Interviewer: The target is a PqqD family protein from unclassified Candidatus Rokubacteria.

Its sequence: MSKVATLKLRSRVRLERSADCRGGLLIDIPSAALCQCNGSAWELLGALKSGASVEQLIGLLTTGYAVPDATARHDVSTFIRQLRSIGVLNGAA

The starting minibinder: MTKEEEKELAKEVAEVFNKYQEKYPLPPDPDGNGPLINPIPFEGLKNADFLDSPEEKKKAKKIYEKIKKVLQ

In silico complex, binder last:
């Protein structure tokens, strides 16, 4: 079951696109968190900067990257778990 | 450190890590690859072996020292 809760990056988190525009970096100076990101991760992060539900993130993968729904759901779950582990998400859920 | 200084420092970090992404690219995202995120220890800036020149390494080390002070 999808959740309606909105997930959002902490406002202090900076997103800096890579020079080749194929992805970028997530940077949180106060916690020294630094992550390189591929293109689909970058798309999800952009949405999370403004706030997004799990279902919206799944939709970005299924529509933008031709990923089956089950795969997209697993990938989003894994991705959010990683972001929480780093400590860059607000506690919207 | 002010929020404006943090923003500028983040840009400096990104410039340094463009070289990192060049040397250690994440797997390509062919036709619906999953999202990949790779944490990079900020300690890697201290002795940034992914940089080729001493000048770049010195710049990275200065960035490392700035971030280290923020953590304190």
């Amino acid at each position: 079951m999808s959740k309606v809760a909105t997930l959002k990056l902490r406002s202090r988190v900076r997103l800096e696109r890579s020079a080749d525009c194929r992805g970028g970096l997530l940077i949180d100076i106060p916690s020294a968190a630094l992550c390189q990101c591929n293109g689909s991760a970058w798309e999800l992060l952009g949405a999370l900067k403004s706030g997004a539900s799990v279902e919206q993130l799944i939709g970005l993968l299924t529509t933008g990257y031709a990923v089956p729904d089950a795969t997209a759901r697993h990938d989003v779950s894994t991705f959010i778990r990683q972001l929480r582990s780093i400590g860059v998400l607000n506690g919207a859920a | 450190m002010t929020k404006e200084e943090e923003k500028e420092l983040a840009k400096e970090v990104a410039e340094v890590f463009n070289k990192y992404q060049e040397k250690y690219p994440l797997p390509p995202d062919p036709d619906g690859n999953g999202p990949l995120i790779n944490p990079i220890p900020f300690e890697g800036l201290k002795n940034a072996d992914f940089l080729d020149s001493p000048e770049e390494k010195k710049k990275a080390k200065k960035i490392y020292e700035k971030i280290k002070k923020v953590l304190q």

Designer: Every structure and outcome here is a computed prediction, unconfirmed by experiment.

Interviewer: What do Ala14Val and Leu71His do to the binder?

Designer: Predicted binding is weaker. Val14, in the first helix, adds target Leu25 to its contact with Glu16, and His71, in the last helix, gains a hydrogen bond to the backbone of target Pro30. But binder Glu6, Ala10 and Val13 each lose a contact, so the first helix may sit less snugly.

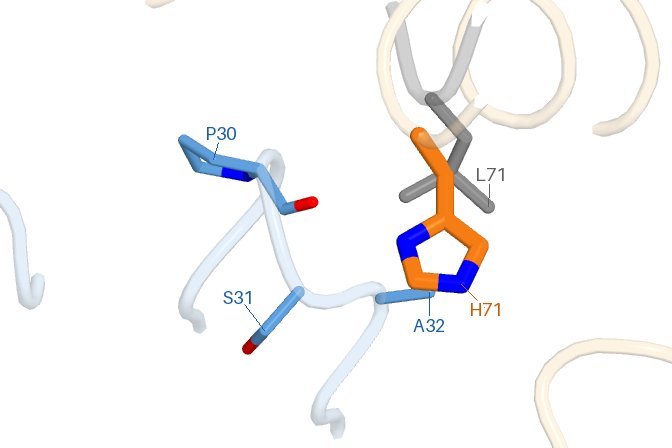
Leu71His beside target Pro30, Ser31 and Ala32, with the old side chain gray, the new one orange and the target blue. These views use one predicted model apiece and draw its polar contacts as dashes; only those that persist from model to model count as bonds in the text.

Interviewer: How about Leu26Tyr with Ile37Gln?

Designer: This variant ranks lower than the reference, still the starting design. In the binder's loop, Tyr26 keeps leucine's contacts and adds a hydrogen bond to target Ser18. On its strand, Gln37 puts a polar amide against target Cys37 and Phe79, which probably prefer hydrocarbon. Binder Gly34 also loses its backbone hydrogen bonds.

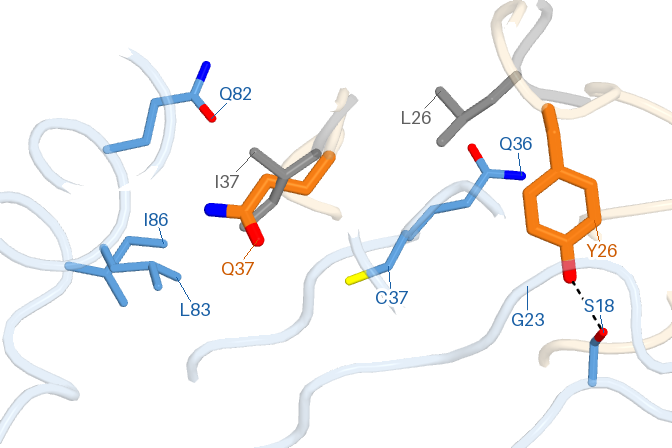
Ile37Gln and Leu26Tyr with target Ser18, Gln36, Cys37 and Gln82.

Interviewer: And Leu26Asn with Val70Tyr?

Designer: Predicted affinity falls. Asn26 trades a nonpolar contact with target Cys37 for a hydrogen bond to its backbone, while Tyr70 reaches target Pro30 as well as Ile29. Hydrogen bonds to target Ala19 and Gln36 disappear elsewhere, which may outweigh those gains.

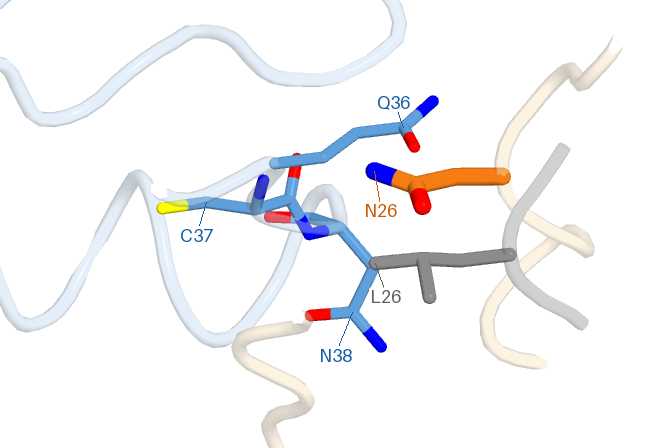
Leu26Asn beside target Gln36, Cys37 and Asn38.

Interviewer: What happens with Leu26Phe and Ile37Asn?

Designer: They rank lower. Phe26 meets the same target residues as leucine, but Asn37 keeps only Phe79, letting go of Cys37 and Gln82. A short polar side chain seems a poor filler for this largely nonpolar site, though binder Gly34 again loses its hydrogen bonds too.

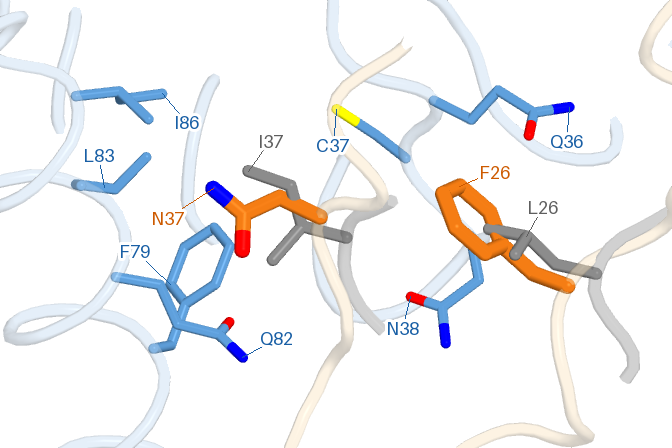
Ile37Asn and Leu26Phe with target Gln36, Cys37, Phe79 and Gln82.

Interviewer: What about Asp29Asn, Leu36Val and Ile40Asn?

Designer: Binding is predicted to be weaker. Asn29 hydrogen-bonds to target Asn38 and Ser40 but leaves Tyr65. Val36 and Asn40 preserve the backbone pairing with the target, yet Asn40 loses isoleucine's side-chain contacts with target Leu34 and Gln36. Uncovering that leucine could be costly.

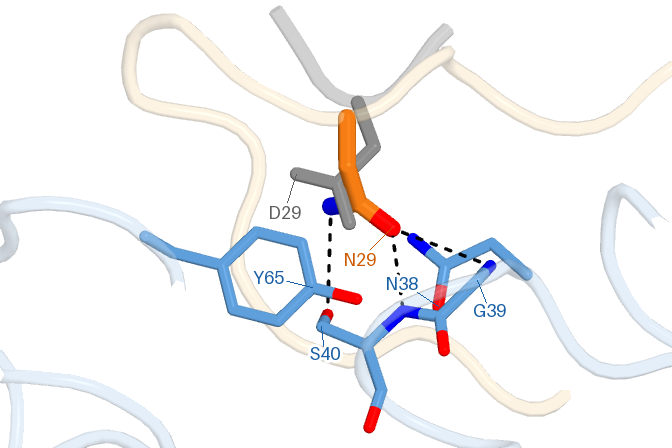
Asp29Asn near target Asn38, Ser40 and Tyr65.

Interviewer: Suppose the binder takes Lys7Arg, Pro28Asp and Asp29Tyr.

Designer: Predicted affinity rises, and this becomes the reference. Pro28 had no steady contact, whereas Asp28 hydrogen-bonds to the target's Ser40 side chain and the backbone of Gly39 and Ser40. It effectively inherits the job of Asp29. Tyr29 then lays its ring against target Leu61, Tyr65 and Val67 and hydrogen-bonds to Asp75. Arg7 sits near the like-charged target Arg14, so I suspect the loop pair matters more.

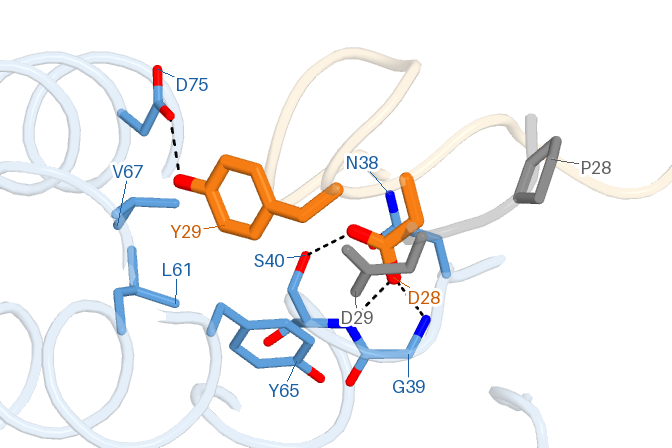
Asp29Tyr and Pro28Asp with target Gly39, Ser40, Leu61, Tyr65, Val67 and Asp75.

Interviewer: From there, what do Leu26Ala and Phe42Ala do?

Designer: The variant ranks lower. Ala26 no longer reaches target Cys37, and Ala42, in the second helix, loses the ring's contact with target Ala32. Both remove nonpolar surface, a plausible cause, though their shares cannot be separated.

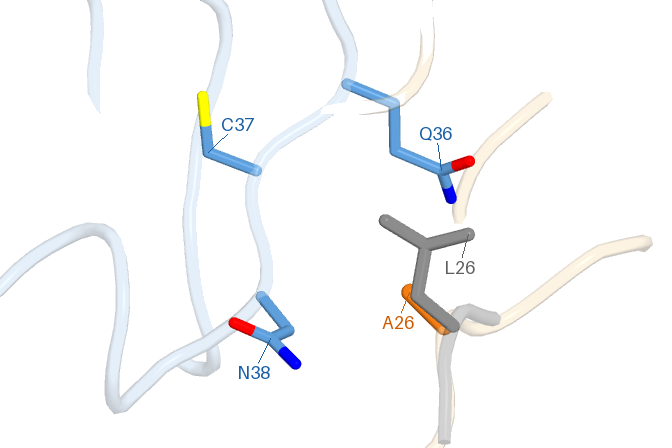
Leu26Ala beside target Gln36, Cys37 and Asn38.

Interviewer: And Lys11Val, Pro35Tyr and Leu36Trp?

Designer: Predicted binding weakens. Binder Pro35 nestles among target Ser40, Ala41, Leu44, Leu61, Asp75 and Phe79; tyrosine retains only Asp75 and Phe79, suggesting that the hollow suits a compact ring. Trp36 loses a hydrogen bond to target Asn38, and binder Asp28 loses those to the target backbone. Val11, like lysine, only grazes target Glu16.

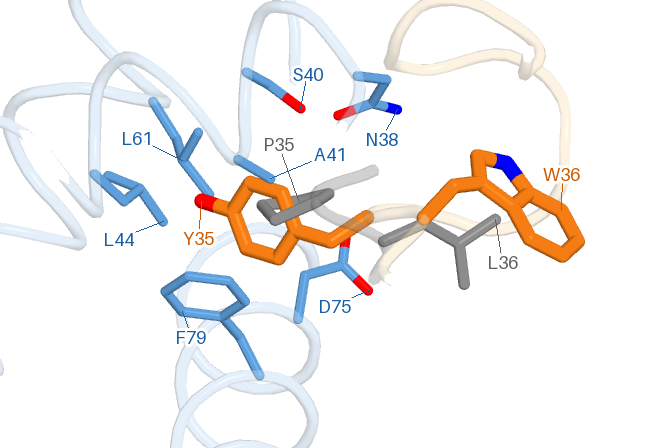
Pro35Tyr and Leu36Trp with target Asn38, Ala41, Leu44, Leu61 and Phe79.

Interviewer: How do Lys3Glu, Ala10Leu and Gly34Thr fare?

Designer: Predicted affinity falls sharply. Glu3 loses the backbone hydrogen bond to target Arg14. Leu10 meets target Arg14 and Ile27 just as alanine does, but binder Glu6 comes away from target Ile29 and Pro30, perhaps because extra bulk displaces the helix. Thr34 touches target Asp75 and Thr78 while giving up glycine's hydrogen bond to Asn38.

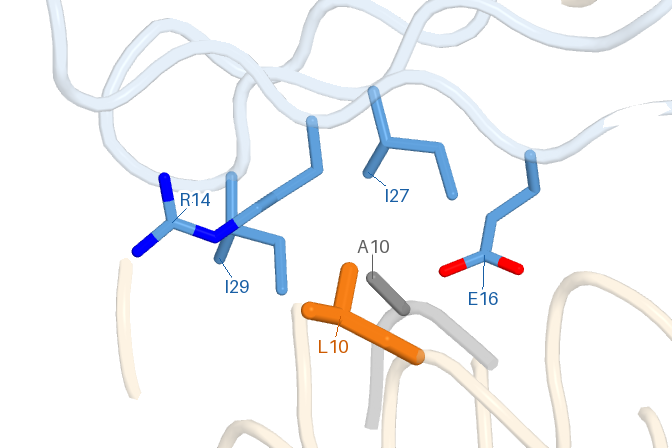
Ala10Leu among target Arg14, Glu16, Ile27 and Ile29.

Interviewer: What of Lys11Arg with Leu71Pro?

Designer: The ranking is about the same, and the reference stays. Arg11 remains at the fringe of target Glu16. Pro71 gives up target Ala32 and only brushes Pro30, so that contact near the binder's end looks dispensable.

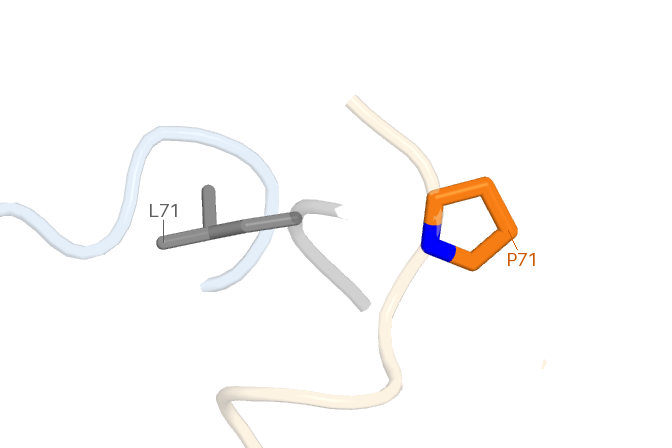
Leu71Pro with the old binder laid onto the new pose, and no target residue near enough to draw.

Interviewer: And Lys11Asn, Leu26Asn and Gly34Tyr?

Designer: These rank much lower. Asn11 stays peripheral, while Asn26 loses target Gln36 and Cys37, keeping only Asn38. Tyr34 retains its backbone hydrogen bond and touches target Asp75. Both replacements of Gly34 accompany steep drops, so the loop may need glycine's backbone freedom, although neither comes alone.

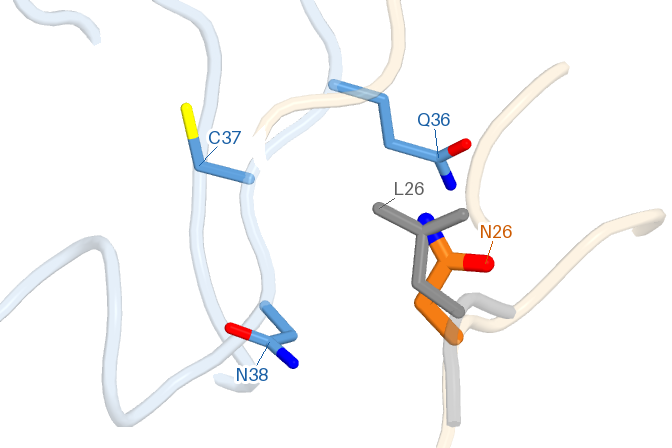
Leu26Asn with target Gln36, Cys37 and Asn38.

Interviewer: What happens with Arg7Lys and Leu36Gln?

Designer: Predicted binding is essentially unchanged, so neither is kept. Lys7 rests against target Arg14, and Gln36 keeps leucine's backbone hydrogen bonds to target Asn38. Binder position 36 seems to work mainly through its backbone. Reverting Arg7 at no apparent cost also supports crediting Asp28 and Tyr29 for the earlier gain.

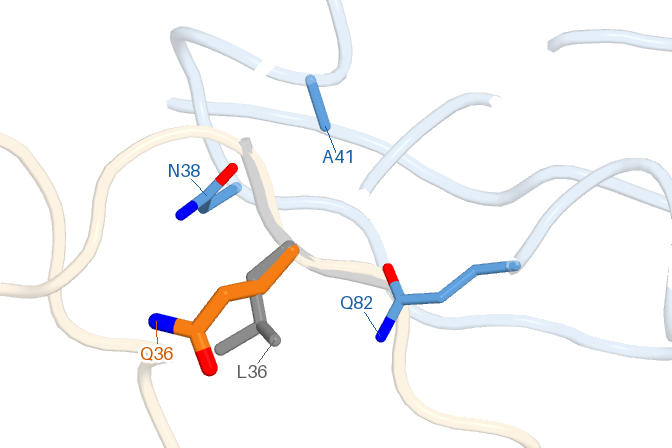
Leu36Gln near target Asn38, Ala41 and Gln82.

Interviewer: How about Gln21Met and Asn38Glu?

Designer: The variant ranks level with the reference and is not carried forward. Met21 adds target Ser18 to glutamine's contacts with Gly24, Leu25 and Gln36, without evident benefit. Glu38 pairs with target Gln36 through the backbone, which asparagine does equally well.

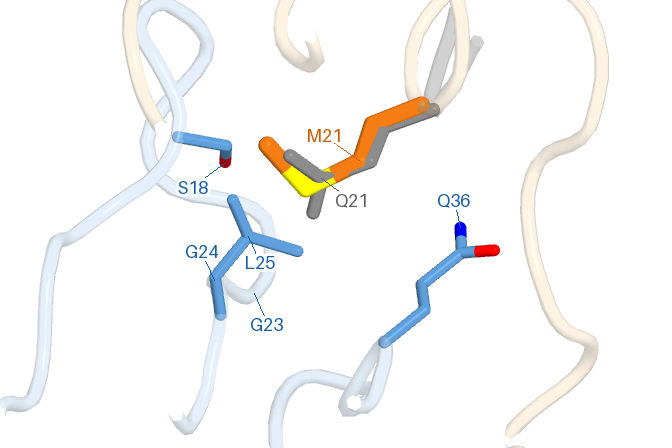
Gln21Met among target Ser18, Gly24, Leu25 and Gln36.

Interviewer: And Leu9Phe, Ala10Phe and Gln21Asn?

Designer: Predicted binding is far weaker. Phe10 extends to target Ile29, but Phe9 nearly loses leucine's hold on that residue, and binder Lys3 and Glu6 lose their contacts. As with Leu10, crowding may shift the helix. The shorter Asn21 hydrogen-bonds to target Gln36 but leaves Gly24 and Leu25.

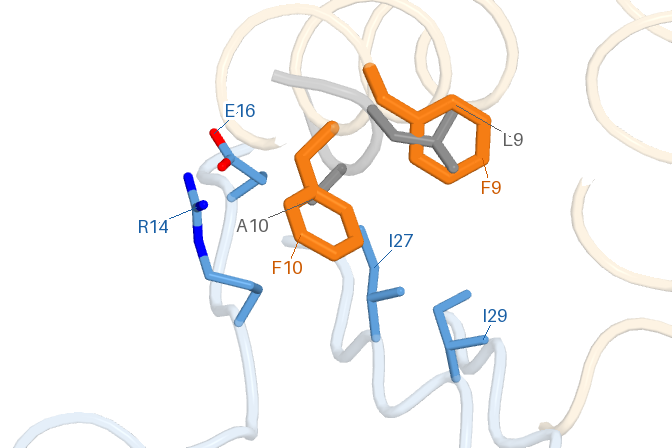
Ala10Phe and Leu9Phe with target Arg14, Ile27 and Ile29.

Interviewer: What do Asn18Trp and Phe42Trp do?

Designer: Predicted affinity falls. Trp18 touches target Ser18 but forfeits asparagine's hydrogen bond to the Ala19 backbone, and binder Lys3 loses its bond to target Arg14. Trp42 keeps target Ala32 and adds Leu34, so the visible losses lie in the first helix.

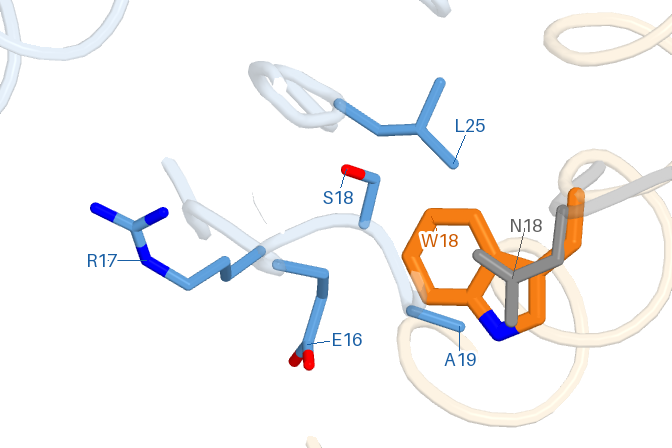
Asn18Trp beside target Glu16, Ser18 and Ala19.

Interviewer: What about Lys11Ile with Val70Asn?

Designer: Predicted affinity holds steady, as does the reference. Ile11 hardly reaches target Glu16, like every residue tried there. Asn70 swaps valine's contact with target Ile29 for a light touch on Ile29 and Pro30, again suggesting that the binder's end contributes little.

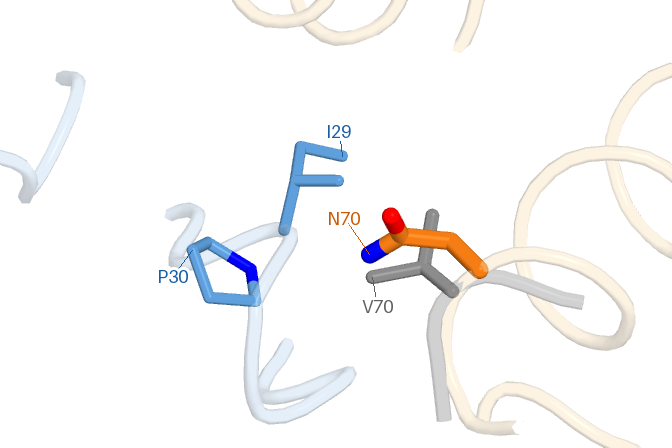
Val70Asn near target Ile29 and Pro30.

Interviewer: And Leu26Phe with Leu36Tyr?

Designer: That pair ranks lower. Phe26 keeps leucine's partners, while Tyr36 keeps the backbone bonds to target Asn38 and adds a contact with Gln82. Binder Lys3 loses its hydrogen bond, but the contacts give no clear explanation.

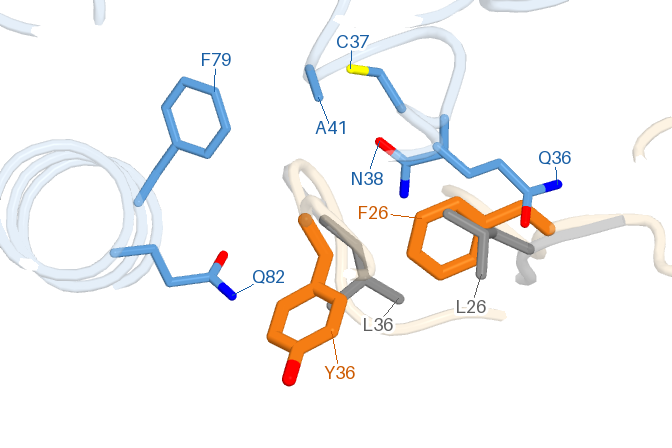
Leu36Tyr and Leu26Phe with target Gln36, Cys37, Asn38 and Gln82.

Interviewer: How do Ile37Val and Phe42Trp fare?

Designer: Predicted binding is stronger, making this the new reference. Val37 keeps target Cys37, Phe79 and Gln82, adds Cys35, Leu83 and Ile86, and forms a backbone hydrogen bond to Gln82. The smaller, still nonpolar side chain may let the strand settle closer. Trp42 touches only target Ala32, as phenylalanine does. The contacts point to valine, but no variant isolates it.

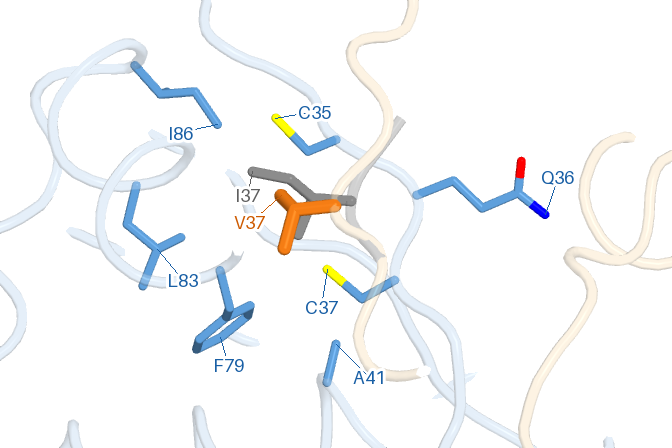
Ile37Val among target Cys35, Cys37, Phe79, Leu83 and Ile86.

Interviewer: Which design is best overall?

Designer: That one, which ranks far higher than the start and has a confidently predicted interface. It carries Lys7Arg, Pro28Asp, Asp29Tyr, Ile37Val and Phe42Trp.

Its sequence: MTKEEERELAKEVAEVFNKYQEKYPLPDYPDGNGPLVNPIPWEGLKNADFLDSPEEKKKAKKIYEKIKKVLQ

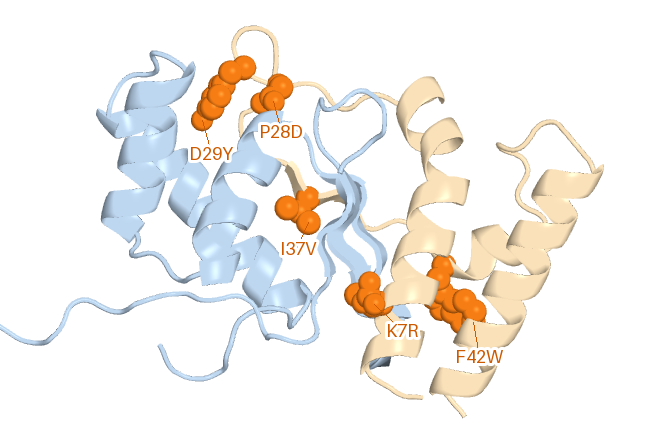
The whole final complex, with the target pale blue, the binder pale orange and side chains that differ from the start as orange spheres.

Interviewer: What does this target want from a binder?

Designer: The predictions favor backbone pairing from binder positions 36, 38 and 40 to target Asn38, Gln36 and Leu34, supported by nonpolar side chains: proline at 35 against target Leu44 and Phe79, valine at 37, and isoleucine at 40. In the binder's loop they favor leucine at 26, aspartate at 28 to hydrogen-bond around target Gly39 and Ser40, tyrosine at 29 beside target Tyr65 and Asp75, and glycine at 34.

Along the first helix, binder Leu9, Val13 and Phe17 cover the target's nonpolar Ile29, Ile27, Leu34 and Leu25, with a small alanine at 10 and a hydrogen-bonding asparagine at 18. An aromatic residue suits position 42, while 11, 70 and 71 appear tolerant. Since substitutions always come in groups, each preference is an inference, but the predictions argue against bulk at 10, 34 and 35, aromatics at 36, polar residues at 37 and 40, and replacing binder Leu26.